The target is a DUF4183 domain-containing protein from Bacillales, and the binder is a minibinder of 86 residues. Structures and outcomes alike were computed, the verdicts resting on predicted interface scores rather than measured affinities, so whether any of these designs really binds is unknown.

Target sequence: MGLRPMCCGISLGNNSSPLPTLPSDGTGMLISTVTVTVNEPSDAVGLIVSIWSDTSSSTVVGTPLQANVIRFNITRTSDNFMVRDVQNTDFDEMTTTFTAIDMPGTGTFTYTLFGNIVRSTSPGQNENILDVTLTAETLNIVS

Starting binder sequence: DLYDEYGGLPIDAKLAKEAKKIALVEAKKFIKILKKAGINVDLVSDNPKVARPSEDRLVLRFNAIYKDKNGKEHPALIFVFLRIEN

A model of the two together, with the target as the first chain:
């Protein structure tokens, strides 16, 4: 029986504190980072992301619900290559789940998840990140 | 805590001790990589929480501090994912 490292990641926040808030001005915020090592040149990196978030208007009693369009992206940190770029629209609260595949070659690679508000029906509205999971693993591609 | 949030399968003391040793080495390597990439993070404690979400997986969580480019500190969690192989 052995223990083999799969990947390492970082998430902002802890069980007692909120994760980052995406500001209404559209500034991109780091949400999570993961690092994985690829030992075979033909292997891919499979990334899985799940993000739970809500709009700031949904947290205030008596405030009408307002939509945020949120962009999430995964960037390979070494060369700033954008591996995946997705959008979702949050009217109240949402979970955004997606996958990405990268073919970076051999080496140790860091992938960073960013988020930003693209547009909002309420200009002062933020988006709160409530939870995040970002994982990476190598995939043997057989062709 | 990570253990409470993930629940999971029982982890005997020997497995937990081995996992924590390996995970600390991996977490320190990961921090060096993050710092080279301009992500300034340090562990608050070398003693992680451990969970076993499935028969062949362990998750170890370290409390850490991330310092952004303006010098503002943010609480952070470092995760190490291990596979159990027979």
């Amino acid at each position: 029986m052995g223990l083999r490292p799969m990947c390492c990641g970082i998430s902002l926040g802890n069980n007692s504190s909120p994760l980052p808030t995406l500001p209404s001005d559209g500034t991109g915020m780091l949400i999570s980072t993961v690092t994985v090592t690829v030992n075979e040149p033909s292997d891919a990196v499979g990334l899985i992301v799940s993000i739970w978030s809500d709009t700031s208007s949904s947290t205030v009693v008596g405030t009408p619900l307002q939509a945020n369009v949120i962009r999430f992206n995964i960037t390979r940190t070494s060369d700033n290559f954008m591996v995946r770029d997705v959008q979702n629209t949050d009217f109240d609260e949402m979970t955004t789940t997606f996958t990405a595949i990268d073919m970076p070659g051999t080496g140790t690679f860091t992938y960073t998840l960013f988020g930003n508000i693209v547009r909002s029906t309420s200009p002062g509205q933020n988006e709160n990140i409530l939870d995040v999971t970002l994982t990476a693993e190598t995939l043997n591609i057989v062709s | 805590d990570l253990y409470d949030e993930y629940g999971g399968l029982p982890i005997d003391a020997k497995l937990a001790k081995e996992a924590k040793k390996i995970a600390l080495v991996e977490a320190k390597k990961f921090i060096k990589i993050l710092k080279k990439a301009g992500i300034n993070v340090d562990l608050v404690s070398d003693n992680p929480k451990v969970a076993r979400p499935s028969e062949d997986r362990l998750v170890l969580r370290f409390n850490a501090i991330y310092k952004d480019k303006n010098g503002k500190e943010h609480p952070a969690l470092i995760f190490v994912f291990l596979r159990i192989e027979n």

The starting design laid its strand 4 along the target's first strand, the two running in opposite directions. Backbone hydrogen bonds joined the binder's L77 to the target's S11, F79 to G9, F81 to M6 and C7, R83 to R4, and E85 to G2. Helix 1 of the binder lay across the same region: L15, E18 and I22 met the target's L3, E26 met P5, F30 met C8, G9 and I10, and L34 met I10. From strand 3, R57 reached the target's M6 and Y66 reached L12. This design was the first incumbent, the version against which each new mutation was judged.

The first step combined two mutations, E5Y/Y66R. The binder's E5, in a loop, had no steady contact with the target, while Y66, on strand 3, rested against the target's L12. With E5Y/Y66R introduced, the affinity of the binder for the target was predicted to fall, and the incumbent stayed. Neither new side chain could be placed reliably. One possible reason is that arginine put a charge where an aromatic ring had met a nonpolar leucine, though the pair was not separated.

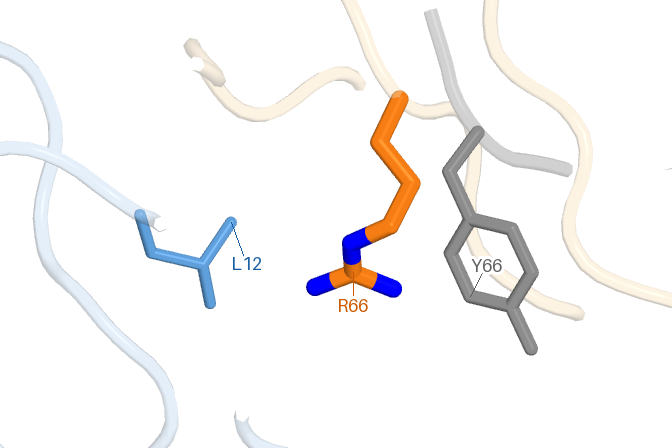
Y66R on the binder beside the target's L12, with the old side chain in gray, the new one in orange and the target's residues in blue. Each close-up shows one of several predicted models, with close polar atoms joined by dashes; the text follows the consensus of the predictions, so the two can differ.

The next step was R57D. On strand 3 of the binder, R57 lay against the target's M6, with the acidic E137 of the target nearby. As far as binding the target goes, R57D was predicted to be detrimental, and it was not kept. The model offered no dependable position for D57. The mutation replaced a long, positive side chain with a short, negative one, which probably suited a neighborhood containing E137 poorly.

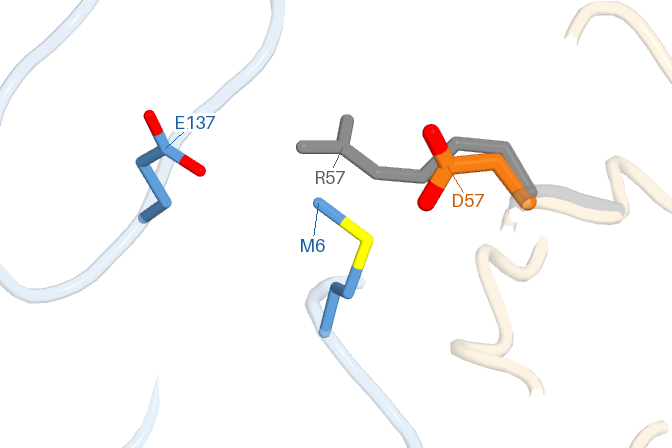
R57D laid onto the earlier design's pose, near the target's M6 and E137.

Then came L77V/E85Q, two mutations on strand 4. L77 made its backbone hydrogen bond with the target's S11. E85 made one with G2, and its side chain also touched the target's R4 and formed a salt bridge with it. The L77V/E85Q variant was scored, and the predicted verdict was detrimental, so the incumbent remained. The new contacts could not be read with confidence. Glutamine carries no charge and cannot keep a salt bridge with R4, which may have contributed, but L77V changed at the same time.

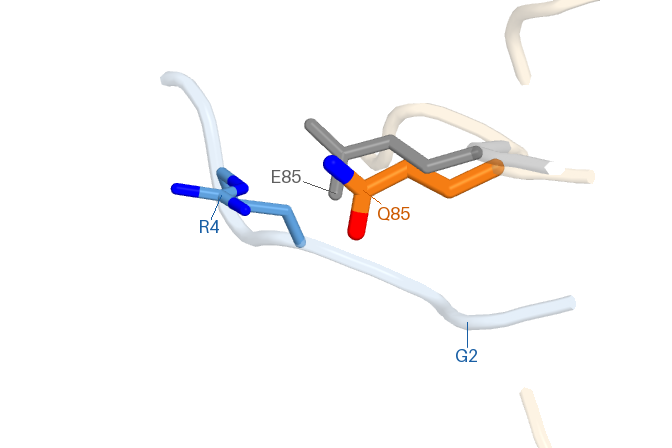
E85Q laid onto the earlier design's pose, near the target's G2 and R4.

The following step returned to position 57 with R57W, again replacing the arginine beside the target's M6. The R57W variant showed poorer predicted binding than the incumbent, which was retained. W57 had no trustworthy placement. Tryptophan is large and could in principle cover a methionine, but it lacks arginine's positive charge. That loss is shared with R57D and may be what the two had in common.

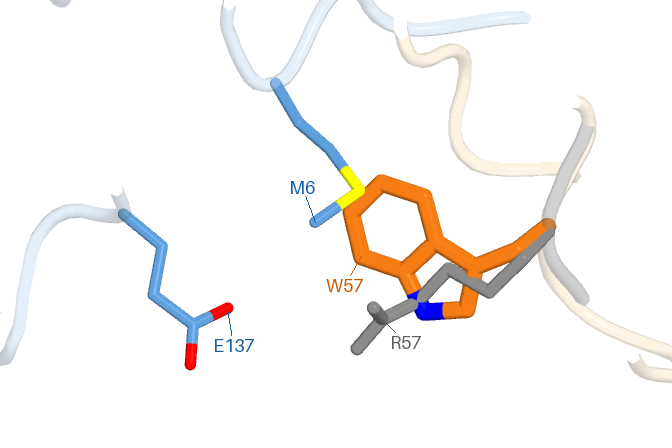
R57W laid onto the earlier design's pose, near the target's M6 and E137.

Another step tested I78E on strand 4, where the binder's I78 sat against the target's I10. The I78E variant was expected to bind the target less tightly than the incumbent, so I78 was kept. No settled contacts emerged for E78. Isoleucine against isoleucine is a nonpolar pairing, and a charged glutamate was probably a poor replacement.

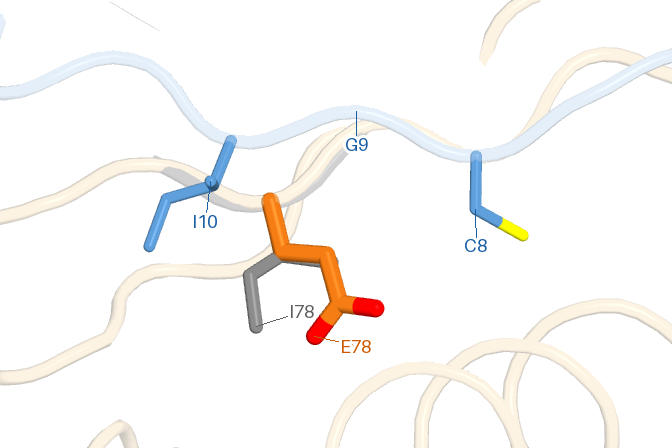
I78E laid onto the earlier design's pose, near the target's C8, G9 and I10.

Three mutations were then made together, E18I/F30M/Y66M. On helix 1, E18 touched the target's L3 and F30 touched C8, G9 and I10; on strand 3, Y66 touched L12. Provided E18I/F30M/Y66M was present, the binder's hold on the target was predicted to loosen, and none of the three was carried forward. Their new positions were uncertain. Two of them gave up an aromatic ring, a plausible cost, but the contacts do not show which mutation mattered.

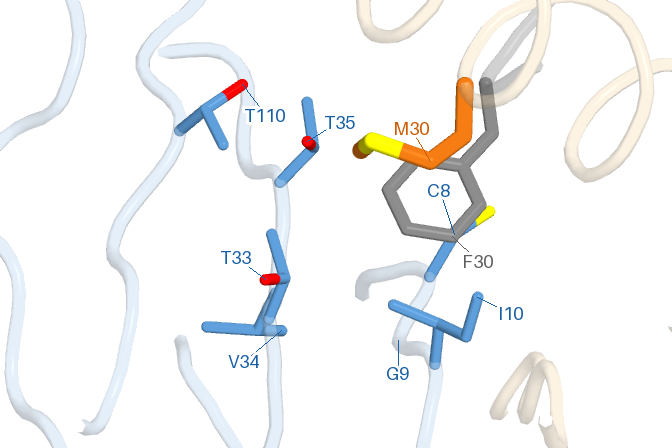
F30M laid onto the earlier design's pose, near the target's C8, G9, I10, T33, V34, T35 and T110.

The next step joined F30D to F79Y. F30 was the helix residue touching the target's C8, G9 and I10, and F79, on strand 4, made a backbone hydrogen bond with G9. With F30D/F79Y introduced, the affinity of the binder for the target was predicted to rise, and both mutations entered the incumbent. D30 touched C8 and formed a hydrogen bond to the target's T35, while position 79 kept its backbone bond. Elsewhere, the binder's I39 gained contact with the target's L30, and L34 lost I10. The polar link between aspartate and threonine may have helped, though the two mutations arrived together.

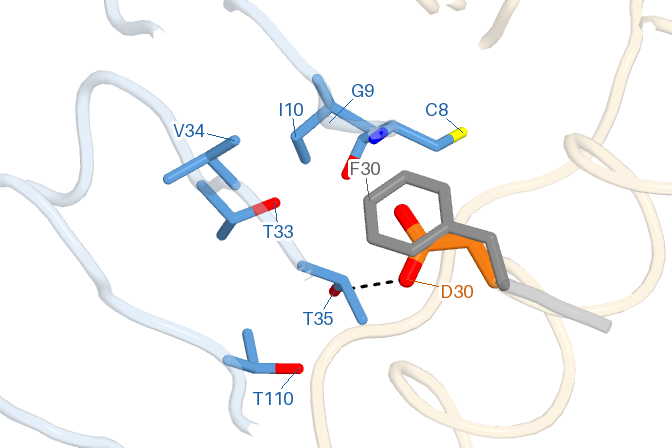
F30D on the binder, near the target's C8, G9, I10, T33, V34, T35 and T110.

On that new incumbent, I33V/R57Y/L82R was tried. I33 made only slight contact with the target's T35, T108 and T110. R57 now formed a salt bridge with E137 as well as touching M6, and L82 lay against L3 and P5. As far as binding the target goes, I33V/R57Y/L82R was predicted to be severely detrimental, and it was dropped. None of the three replacements had a clear pose. R57Y could not keep the salt bridge, and L82R put a charge against nonpolar residues; either may have hurt.

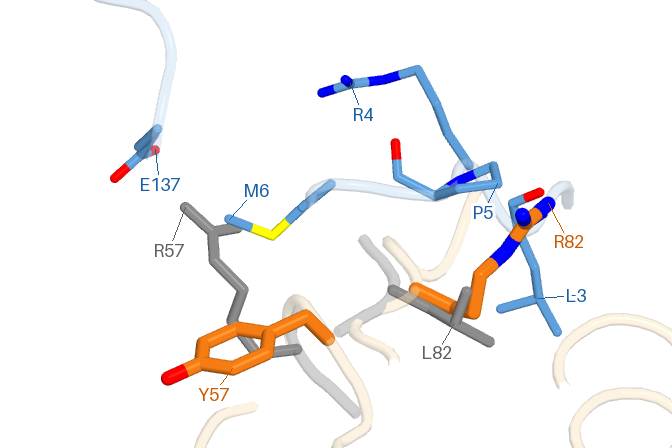
L82R and R57Y laid onto the earlier design's pose, near the target's L3, R4, P5, M6 and E137.

The next step was A19E/L58M/F81Y. A19 grazed the target's L3, and L58, on strand 3, rested on the same residue. F81 bonded through its backbone with M6 and C7, while its ring touched M6, C7 and T135. The A19E/L58M/F81Y variant was scored, and the predicted verdict was strongly detrimental, leaving the incumbent in place. The new side chains were not resolved well enough to describe. A19E brought charge and bulk close to a leucine, a possible cause that this grouping cannot isolate.

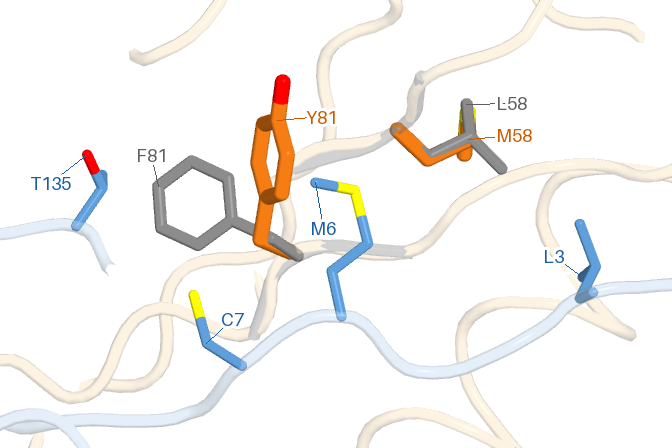
F81Y and L58M laid onto the earlier design's pose, near the target's L3, M6, C7 and T135.

L15F followed, alone. L15, on helix 1, touched the target's L3. The L15F variant showed poorer predicted binding, and L15 was kept. Yet F15 touched both M1 and L3, and the binder's Y66 gained contact with the target's L30. The contacts therefore do not explain the drop; phenylalanine's extra bulk may have fitted poorly here.

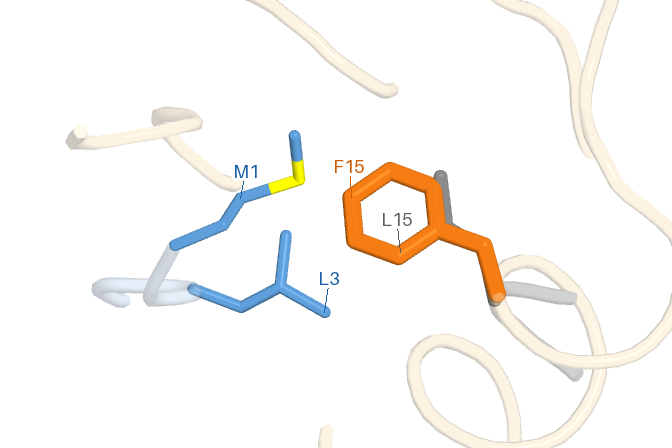
L15F on the binder, near the target's M1 and L3.

Next, L82Q was tried by itself at the strand 4 position that met the target's L3 and P5. The L82Q variant was expected to bind the target far less tightly than the incumbent, so the leucine remained. Q82 settled into no reliable contacts. Glutamine is close to leucine in size but polar, which suggests that this nonpolar patch penalized polarity itself.

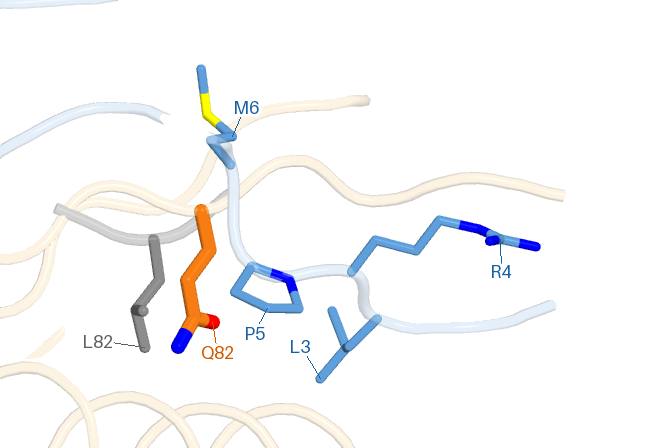
L82Q on the binder, near the target's L3, R4, P5 and M6.

D30H then revisited the helix position where D30 touched the target's C8 and hydrogen-bonded to T35. Provided D30H was present, the binder's hold on the target was predicted to loosen greatly, and the incumbent kept its aspartate. H30 could not be positioned with confidence. Histidine is bulkier and lacks aspartate's negative charge, so it was probably a poor substitute in the contact with T35.

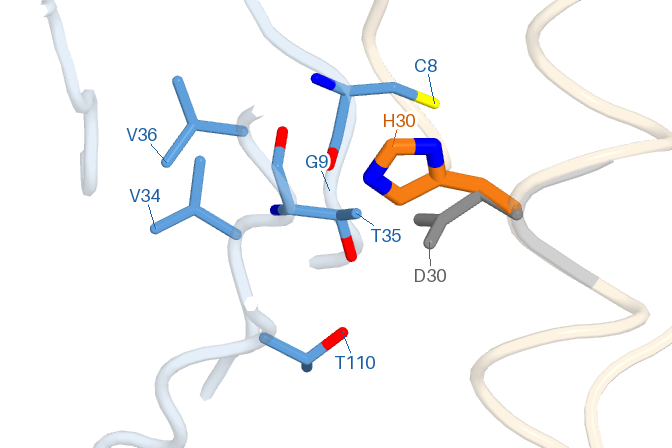
D30H laid onto the earlier design's pose, near the target's C8, G9, V34, T35, V36 and T110.

The next step was I39F/R61D/L77W. I39, in a loop, touched the target's L30, and R61 came only lightly against N15. L77 held its backbone bond to S11 and touched N14. With I39F/R61D/L77W introduced, the affinity of the binder for the target was predicted to fall a long way, and all three were discarded. Their placements were unclear. R61D reversed a charge and the other two added bulk, but nothing shows which change was responsible.

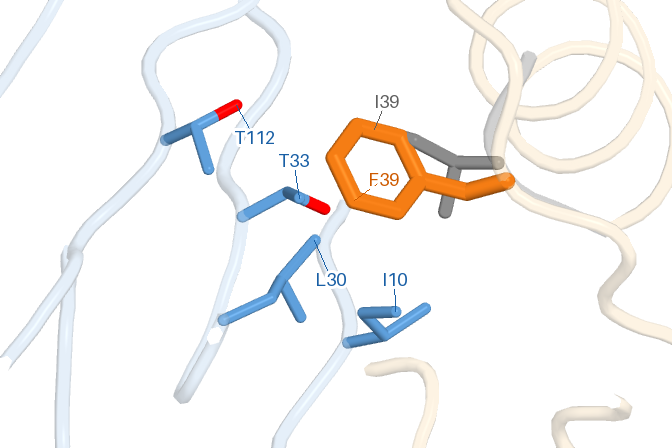
I39F laid onto the earlier design's pose, near the target's I10, L30, T33 and T112.

E5Q/A19G/I22W came next. E5 sat near the target's D131, a residue of like charge; A19 brushed L3, and I22 rested firmly on it. As far as binding the target goes, E5Q/A19G/I22W was predicted to be highly detrimental, and the incumbent was unchanged. The model did not fix the new side chains. Glutamine at position 5 would have removed a repulsion, so the trouble more likely lay elsewhere, perhaps in the bulk of W22.

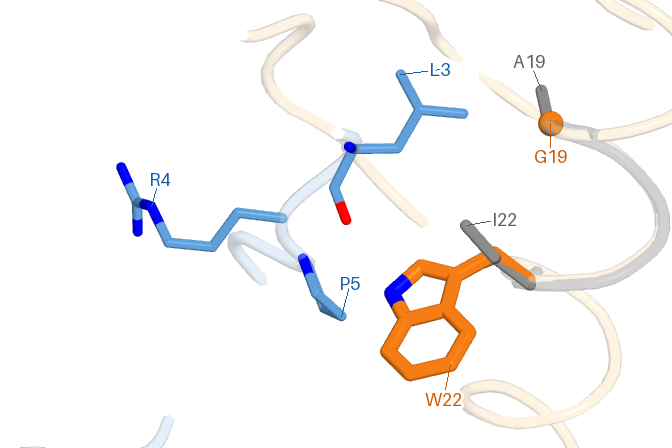
I22W and A19G laid onto the earlier design's pose, near the target's L3, R4 and P5.

The step after that was E26D/L77E/N86L. E26 touched the target's P5, L77 bonded to S11 through its backbone and touched N14, and N86 had only a faint contact with M1. The E26D/L77E/N86L variant was scored, and the predicted verdict was very detrimental; nothing was carried forward. No firm contacts could be assigned. E26D shortened a side chain that reached P5, one possible loss among three.

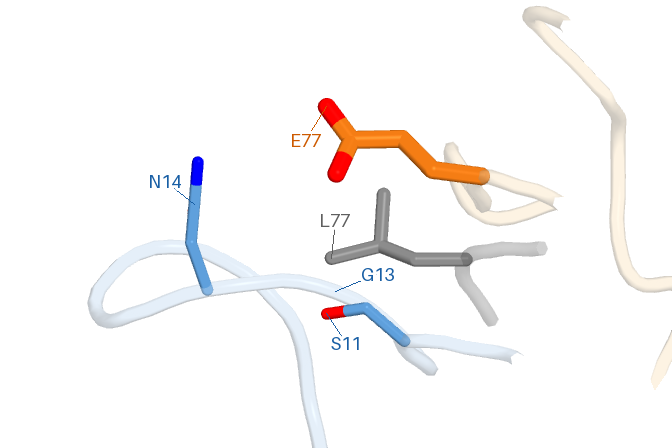
L77E on the binder, near the target's S11, G13 and N14.

Then L34N/L77W/F81L was introduced. L34 now touched the target's T33, L77 kept its contacts with S11 and N14, and F81 touched M6, C7 and T135 besides its backbone bonds to M6 and C7. The L34N/L77W/F81L variant showed better predicted binding, and all three mutations joined the incumbent. N34 met I10, W77 kept its partners, and L81 kept all but T135. The binder's P75 gained S17 and Y79 gained G9 and I10, while I78 lost I10. The broad ring of W77 may have covered more surface, but the three were not separated.

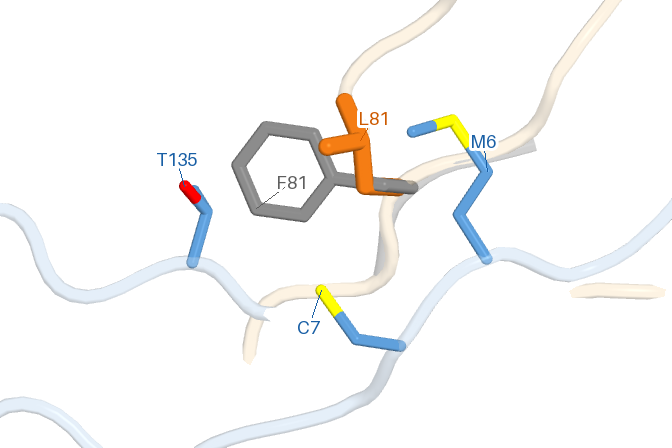
F81L on the binder, near the target's M6, C7 and T135.

E18M/W77L/L81M was built on this version. E18 touched the target's L3, W77 paired with S11 and touched N14, and L81 paired with and touched M6 and C7. The E18M/W77L/L81M variant was expected to bind the target less tightly than the incumbent, and it was set aside. All three kept their partners, and M81 added T135. The binder's I33 gained T35 and L58 gained L3, while P75 lost S17. These contacts do not account for the decline, though losing the large ring at 77 may have contributed.

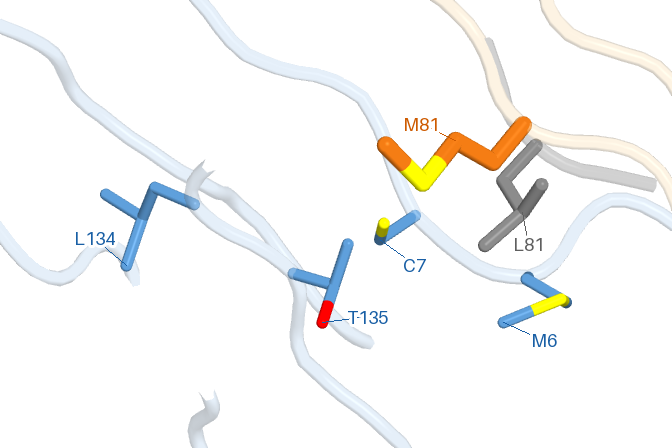
L81M on the binder, near the target's M6, C7, L134 and T135.

Y79F restored the original residue at position 79. Y79 held its backbone bond to the target's G9 and touched G9, I10 and L134, and its side chain hydrogen-bonded to the backbone of T33 and L134. Provided Y79F was present, the binder's hold on the target was predicted to tighten, and F79 entered the incumbent. The side-chain hydrogen bonds went, but F79 touched C8, G9, I10, S11 and V34 and kept its backbone bond. P75 moved from S17 to S16. The less polar ring probably suited this largely nonpolar surface better.

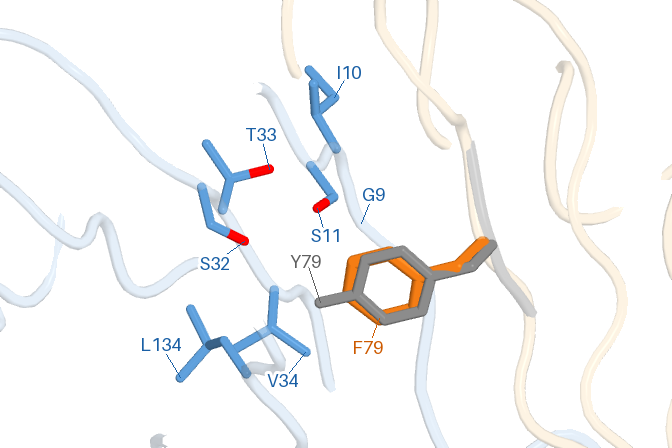
Y79F on the binder, near the target's G9, I10, S11, S32, T33, V34 and L134.

L15V shortened the helix residue that touched the target's L3. With L15V introduced, the affinity of the binder for the target was predicted to hold steady, so the incumbent kept L15. V15 touched M1 as well as L3, and the binder's L82 gained contact with R4. Valine is smaller than leucine but equally nonpolar, which may be why little changed.

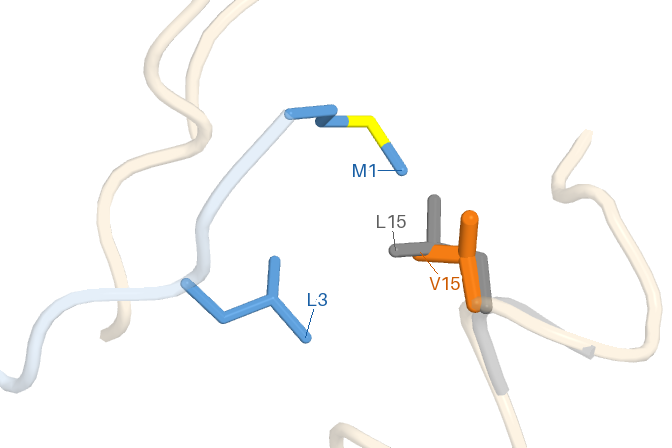
L15V on the binder, near the target's M1 and L3.

The best design overall was therefore the one fixed by Y79F. It differs from the start by F30D, L34N, L77W and F81L, and its predicted binding was far better than the starting design's.

Final binder sequence: DLYDEYGGLPIDAKLAKEAKKIALVEAKKDIKINKKAGINVDLVSDNPKVARPSEDRLVLRFNAIYKDKNGKEHPAWIFVLLRIEN

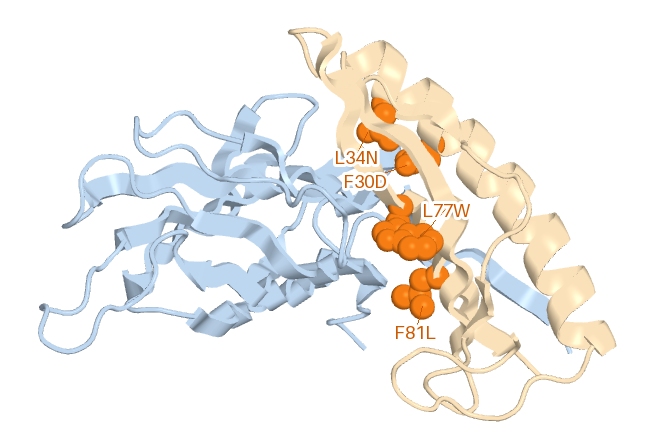
The whole final complex, with the target in pale blue, the binder in pale orange and the side chains that differ from the start as orange spheres.

What the predictions favor is a binder strand paired along the target's residues G2 to S11, with side chains matched to each stretch. Around the target's L3 and P5, position 82 should be nonpolar: L82Q alone was strongly unfavorable, and L82R failed in company. Position 15, also facing L3, accepts leucine or valine but not the bulkier phenylalanine. At position 57, near M6 and E137, arginine is favored; aspartate and tryptophan each failed alone, and tyrosine failed within a group.

Farther along, aspartate at position 30 suits C8 and T35, and histidine there should be avoided. Phenylalanine at 79 is preferred to tyrosine in the later design, even at the cost of hydrogen bonds. Glutamate at 78 is best avoided. Tryptophan at 77, leucine at 81 and asparagine at 34 belong to the best design, but they arrived together, and tryptophan at 77 also appeared in a failed group, so their separate worth is unsettled. Keeping E85 opposite the target's R4 is sensible on charge grounds, though its replacement was tested only alongside another mutation.